The target is a calcium-binding protein from Streptomyces: MATLMAALTLAAVTLDAAHAGAVPPASNCFVNGQPQSGPEIYGTAGDDDIRCDRLVSGDVIFAYQGNDTIRVTFNYAGVINGGNGQDTIRLEEENTGLIQAGDGSDDVIASYNAHHGGIHGNTGDDEIQVLLNEGNVDGGPGNDVCRVNEGIVLNCNP

The starting design is a 63-residue minibinder: DEKVRKARFRYKRRVREFEAFWAEHKGKPLSEEDEAEQKRKLEKFKEANKRYREAREEYERSQ

The site spans several strands and loops of the target. Its L131 and L132 offer hydrophobic surface, with Y112, Q129, N149 and the charged R90, E93, E94, E127, R147 and E150 around them. The binder meets it with two helices joined by a loop. All structures and outcomes here are computed rather than measured. Each trial edits the running best, initially the starting design, and is compared with it.

## Trial 1: E19P

Binder E19, in helix 1, forms a salt bridge with target R90 and packs against target L131. In silico, the E19P variant's affinity declines sharply relative to the running best. Proline makes no lasting contact, and binder W22 loses its backbone hydrogen bond to target R147 while gaining contact with Q129. The likely cost is both the missing charge pair and proline's disruption of the helix. The edit is dropped.

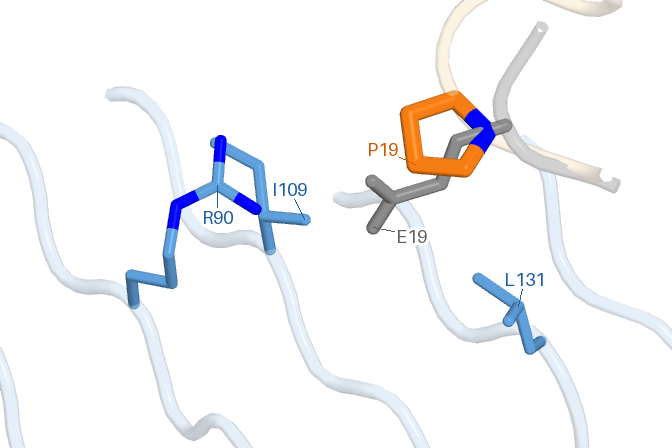
E19P near target R90, I109 and L131, with the old side chain gray, the new one orange and target residues blue. Only one of the repeated predictions is pictured each time, with dashes for its possible hydrogen bonds; some don't hold up in repeat predictions, and the text doesn't count them.

## Trial 2: H25N

Binder H25, late in helix 1, only grazes target R147. Versus the running best, H25N is predicted to bind about equally well. Asparagine has no steady partner on the target, but histidine probably offered little to lose. H25 stays.

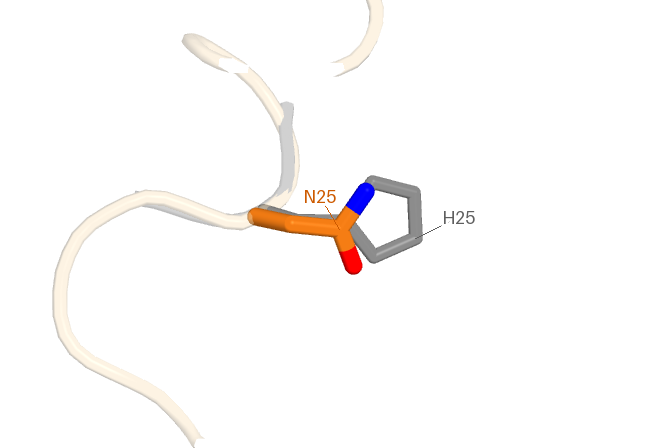
H25N, with no target residue close enough to draw.

## Trial 3: K26R

Binder K26 sits in the loop, brushing target E127 and R147. In the model, K26R leaves the stability of the complex about unchanged. Arginine forms a salt bridge with E127. Binder W22 gains contact with target Q129, while binder E19 slips off L131. These shifts may cancel, or a bridge at the rim may be worth little. The edit is not kept.

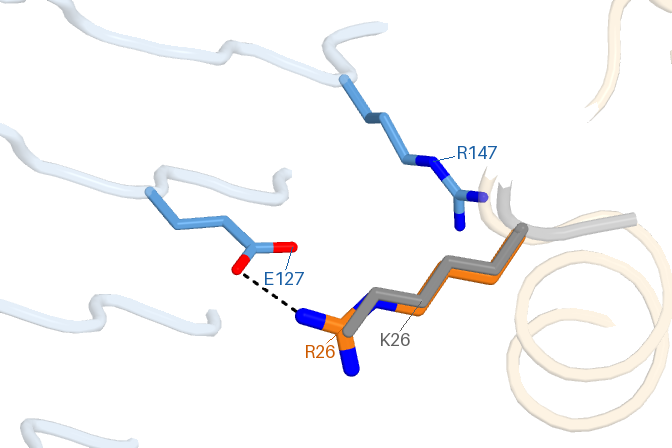
K26R with target E127 and R147.

## Trial 4: K12Y+F45D+N49L+R56W

Binder K12, in helix 1, packs and pairs with target E93. In helix 2, F45 lies against target S111, L131 and L132, N49 against Y112, and R56 against F74 while pairing with E94. The variant's predicted affinity comes out far behind the running best. No reliable pose emerges, so its contacts are unknown. Removing positive charges opposite glutamates and putting aspartate against leucines are both plausible causes, but no single edit can be blamed. All are discarded.

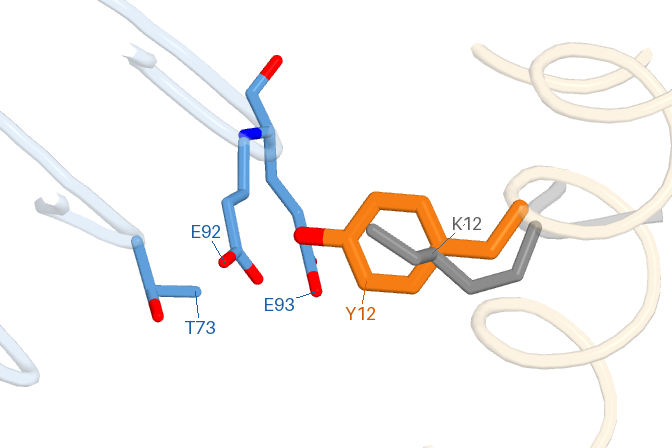
K12Y near target T73, E92 and E93, with the variant laid onto the earlier design's pose.

## Trial 5: E19K

This edit reverses the charge of binder E19, which pairs with target R90 and touches L131. The variant's modelled grip on the target loosens. Lysine still packs on L131 but puts a positive charge beside R90. Since it suits a helix and preserves the packing, the loss probably reflects attraction turned into repulsion. E19 stays.

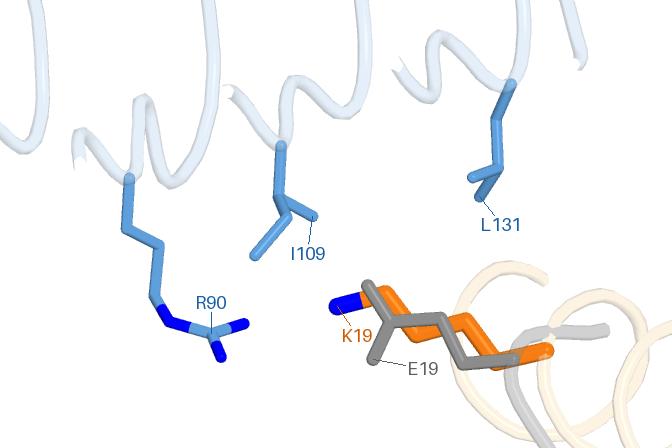
E19K with target R90, I109 and L131.

## Trial 6: Q38N

Binder Q38, in helix 2, makes only glancing contact with target N149. Checked in silico, Q38N looks like an upgrade. Asparagine hydrogen-bonds to N149, suggesting that the same amide on a shorter side chain is better placed. Binder W22 also gains contact with target Q129, and its backbone hydrogen bond to target R147 gives way to one from binder K28. The Q38N variant becomes the running best.

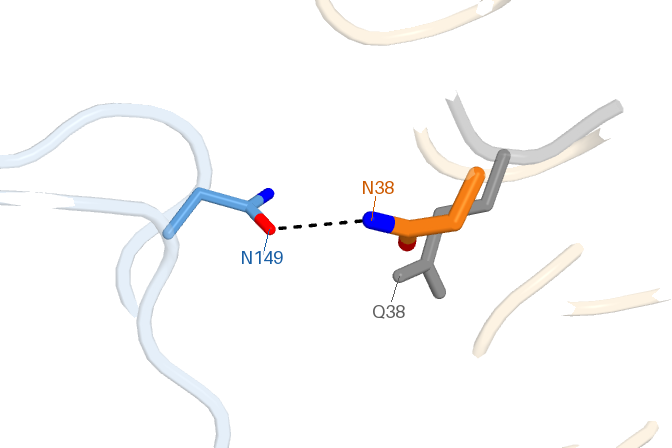
Q38N with target N149.

## Trial 7: K41L

Binder K41, in helix 2, has no regular contact with the target. The K41L variant's computed affinity is on par with the running best. Leucine finds no partner either, and a hydrophobic side chain presumably adds little without a surface to cover. K41 stays.

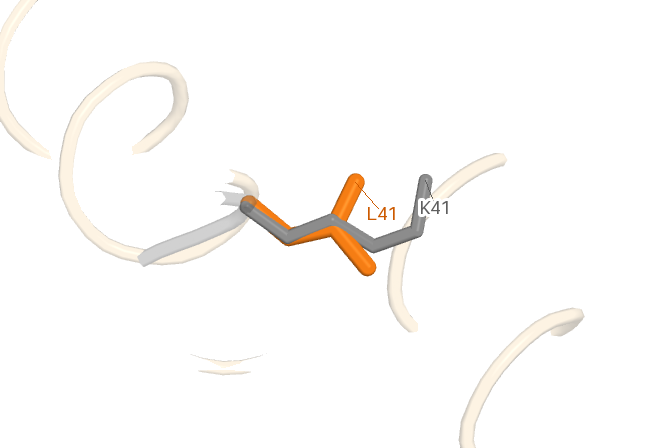
K41L, with no target residue within drawing range.

## Trial 8: K12R+E19Q+L42M+F45I

Binder K12 pairs with target E93, and E19 pairs with R90 while touching L131. Binder L42 packs against target L132, N149 and E150, and F45 against S111, L131 and L132. Versus the running best, the variant is predicted to bind much worse.

R12 keeps its salt bridge, but neutral Q19 retains only the packing. M42 loses target L132, and I45 touches only L131. Elsewhere, binder V15 reaches target S111, N49 reaches L132, and Y11 stops packing on E93. Lost charge pairing and thinner hydrophobic coverage could both matter, though this trial cannot separate them. None of the edits is kept.

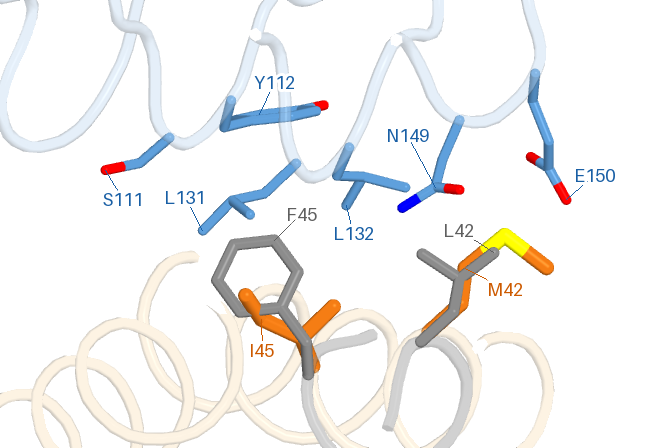
L42M+F45I with target S111, Y112, L131, L132, N149 and E150.

## Trial 9: H25N

In the Q38N background, binder H25 makes a backbone hydrogen bond with target R147. The computed outcome of H25N is a complex about as stable as before. Asparagine merely brushes R147, while binder L30 now packs against it, perhaps making up for the lost bond. H25 again stays.

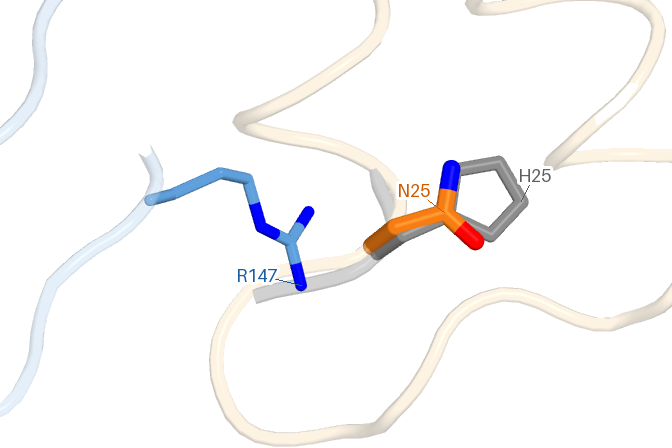
H25N with target R147.

## Trial 10: W22F

Binder W22, in helix 1, spreads across target Q129, V130, L131, R147 and N149. Set against the running best, the W22F variant's predicted affinity comes out about even. Phenylalanine keeps Q129, L131 and R147 but gives up V130 and N149, and binder L30 gains packing on R147. The smaller ring appears to cover the part of the patch that matters. The running best is unchanged.

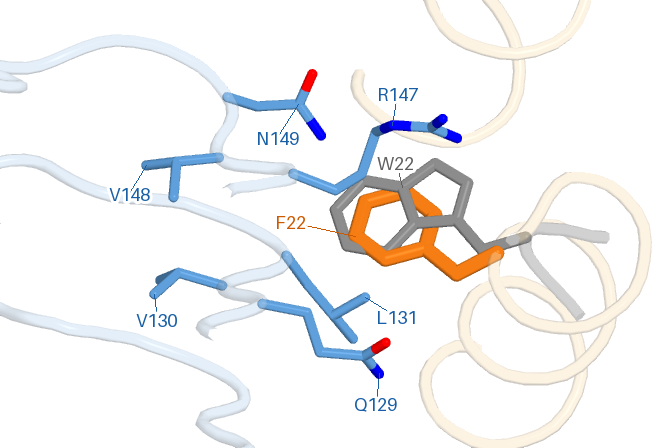
W22F with target Q129, V130, L131, R147, V148 and N149.

## Trial 11: L30F

Binder L30, in the loop, lightly touches target R147. With L30F, the predicted grip neither tightens nor loosens appreciably. The ring packs against R147, as aromatics often do with arginine, but binder H25 and K28 lose their backbone hydrogen bonds to it. One way of holding R147 seems to replace another. The edit is not adopted here.

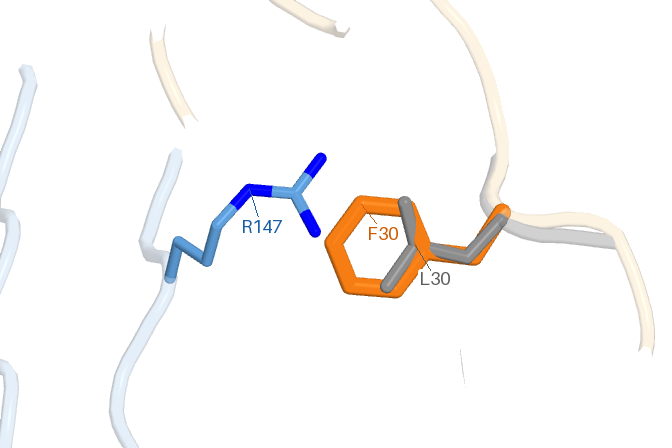
L30F with target R147.

## Trial 12: F18W

Binder F18, in helix 1, rests on target L131. Checked in silico, F18W looks like a major downgrade. Tryptophan keeps L131 and reaches N149, and binder R53 gains a hydrogen bond to target Y112, while K28 loses its backbone bond to R147. These contacts do not explain so large a drop, though the bulkier ring may crowd the interface. F18 stays.

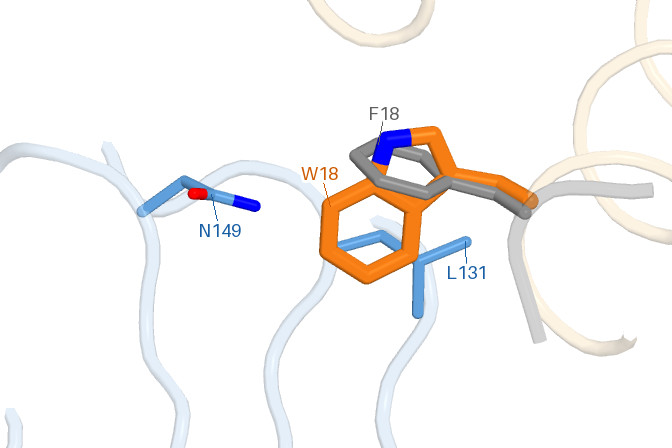
F18W with target L131 and N149.

## Trial 13: K26R

In the current running best, binder K26 already forms a salt bridge with target E127. In silico, the K26R variant's affinity is about level with it. Arginine makes the same bridge, so either positive side chain appears to serve. K26 stays.

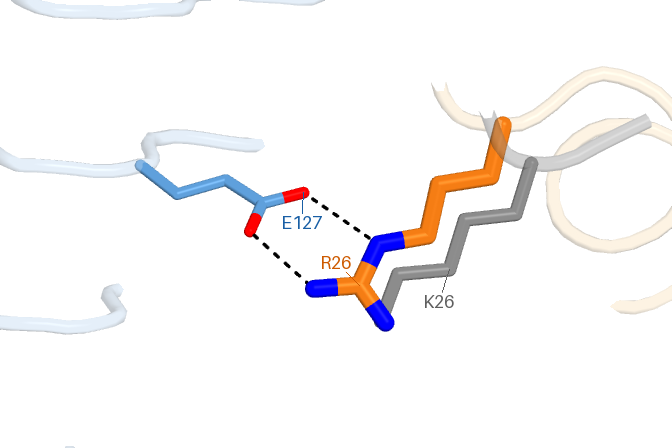
K26R with target E127.

## Trial 14: F18D

This edit puts a small acid in place of binder F18, the ring against target L131. Versus the running best, F18D is expected to bind worse. Aspartate still touches L131, but the pose shifts. Binder E19 loses L131 and W22 loses Q129 and V130, while binder L42 gains L131 and E43 approaches the like-charged target E150. A carboxylate probably fares poorly against a leucine, where it sheds water without finding a polar partner. The edit is dropped.

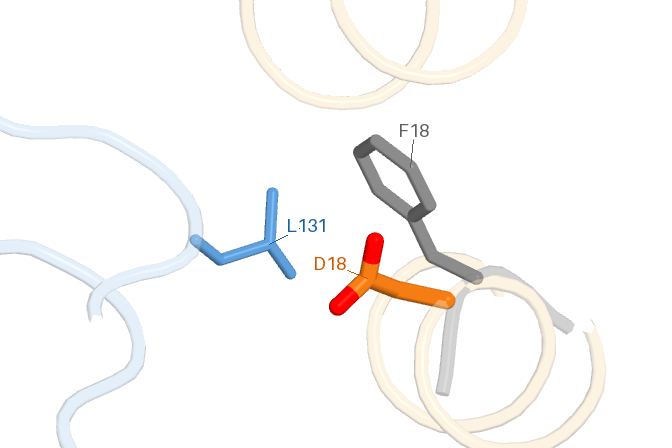
F18D with target L131, the old binder laid onto the new pose.

## Trial 15: L42M

Binder L42, in helix 2, packs against target L132, N149 and E150. On its own, L42M strongly destabilizes the modelled complex. Methionine keeps N149 and E150 but loses L132, and binder W22 regains its backbone hydrogen bond to target R147. Branched leucine likely fits against L132 in a way that the flexible, unbranched methionine cannot. This edit could account for much of the decline in trial 8, without clearing the others made there. L42 stays.

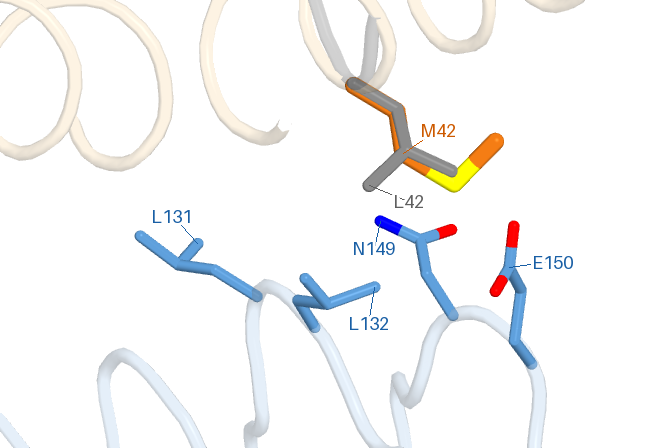
L42M with target L131, L132, N149 and E150.

## Trial 16: V15A+F18L+W22F+L30F

Binder V15 and F18 both pack on target L131, W22 covers Q129, V130, L131, R147 and N149, and L30 grazes R147. The variant's predicted affinity comes out ahead of the running best.

A15 only brushes target S111 and L131, L18 holds L131, F22 packs on Q129, L131 and R147, and F30 packs on R147. Binder E43 comes near target E150, a like charge. Smaller nonpolar side chains may let helix 1 settle better over L131. However, W22F and L30F were each neutral alone, and V15A and F18L have not been isolated, so the gain belongs to the set. All four carry forward into the new running best.

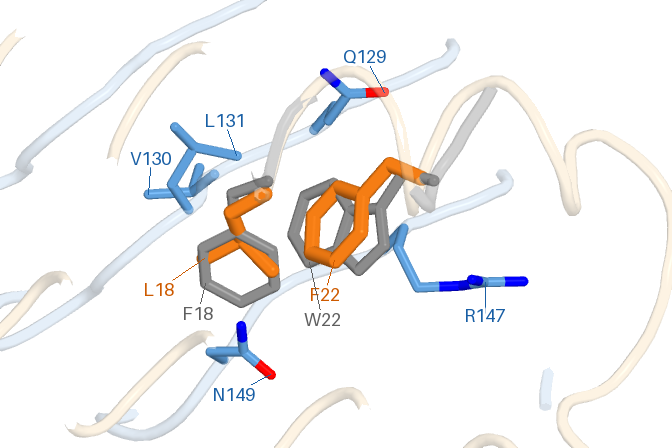
W22F+F18L with target Q129, V130, L131, R147 and N149, the old binder laid onto the new pose.

## Trial 17: F21L+F22W+K26R+E60A

Binder F21 and E60 have no steady target contact. F22 packs on target Q129, L131 and R147, and K26 now barely reaches E127. The variant's computed grip on the target loosens.

W22 recovers V130 and N149, while L21, R26 and A60 make no lasting contact. Binder K28 loses its backbone hydrogen bond to target R147. That loss may contribute, as may altered packing within the binder. The swaps at 22 and 26 were neutral in earlier backgrounds, and the cause remains unresolved. The set is discarded.

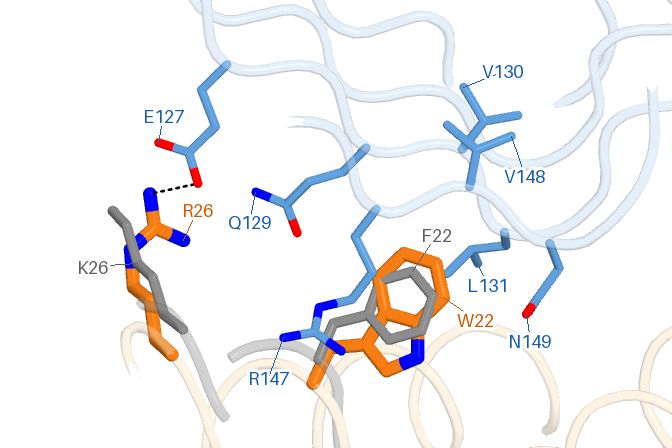
F22W+K26R with target E127, Q129, V130, L131, R147, V148 and N149.

## Trial 18: R8K+F30L+E32P+N49H

Binder R8 forms a salt bridge with target E93, F30 packs on R147 and N49 packs on Y112. E32, early in helix 2, has no steady contact. Checked in silico, the combination looks like a downgrade. L30 and H49 keep the same partners and P32 stays off the target, but the shorter K8 only grazes E93. The lost bridge is a plausible cause, though proline could also alter the backbone, and neither is isolated. The edits are not kept.

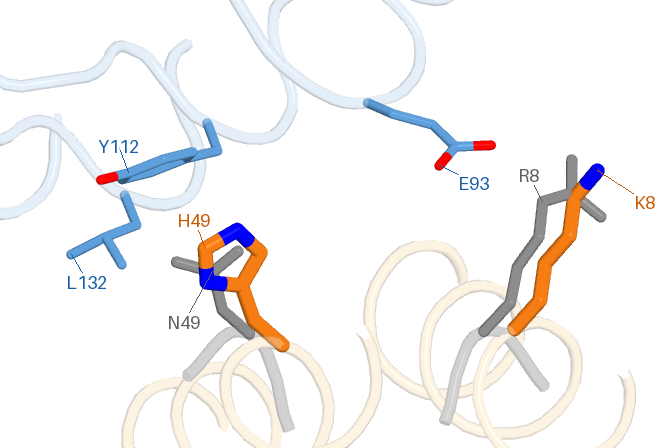
N49H+R8K with target E93, Y112 and L132.

## The best design and what the target wants

The best design overall comes from trial 16. It carries V15A+F18L+W22F+L30F+Q38N and is predicted, with a confidently modelled interface, to bind better than the start.

Its sequence is: DEKVRKARFRYKRRARELEAFFAEHKGKPFSEEDEAENKRKLEKFKEANKRYREAREEYERSQ

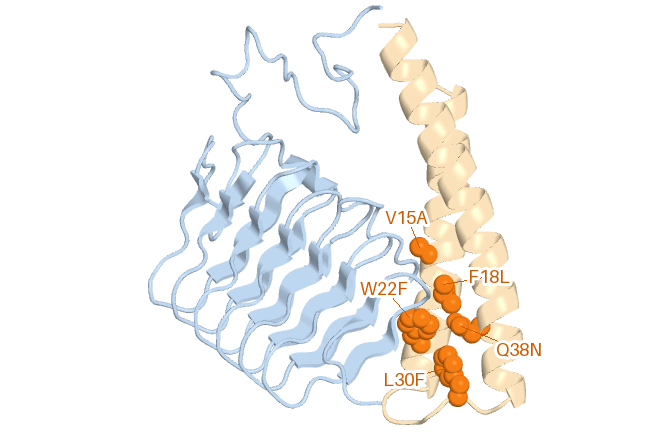
The final complex, with the target pale blue, the binder pale orange and side chains that differ from the start as orange spheres.

The predictions favor closely fitted nonpolar side chains over target L131 and L132. Binder 42 prefers leucine to methionine. Position 18 accommodates phenylalanine or, in the best combination, leucine, while tryptophan and aspartate fare poorly. Position 22 takes an aromatic ring, and phenylalanine is enough. F45 spans both target leucines, although it was changed only alongside other edits.

Around this patch, the models favor complementary polar groups: glutamate at binder 19 facing target R90, and asparagine at 38 bonding to N149. The best design also keeps R8, Y11, K12 and Y52 around target E93, K46 opposite E150, R56 opposite E94 and N49 on Y112, though their individual worth is untested. The binder's loop holds target R147 through F30 and the K28 backbone. Single edits at 25, 26, 30 and 41 make little predicted difference.

The predictions argue against proline or positive charge at 19, extra bulk or an acid at 18, and losing the packing on L132. They also give no reason to chase added contacts for their own sake, since a side chain that touches more of this target does not necessarily fit it better.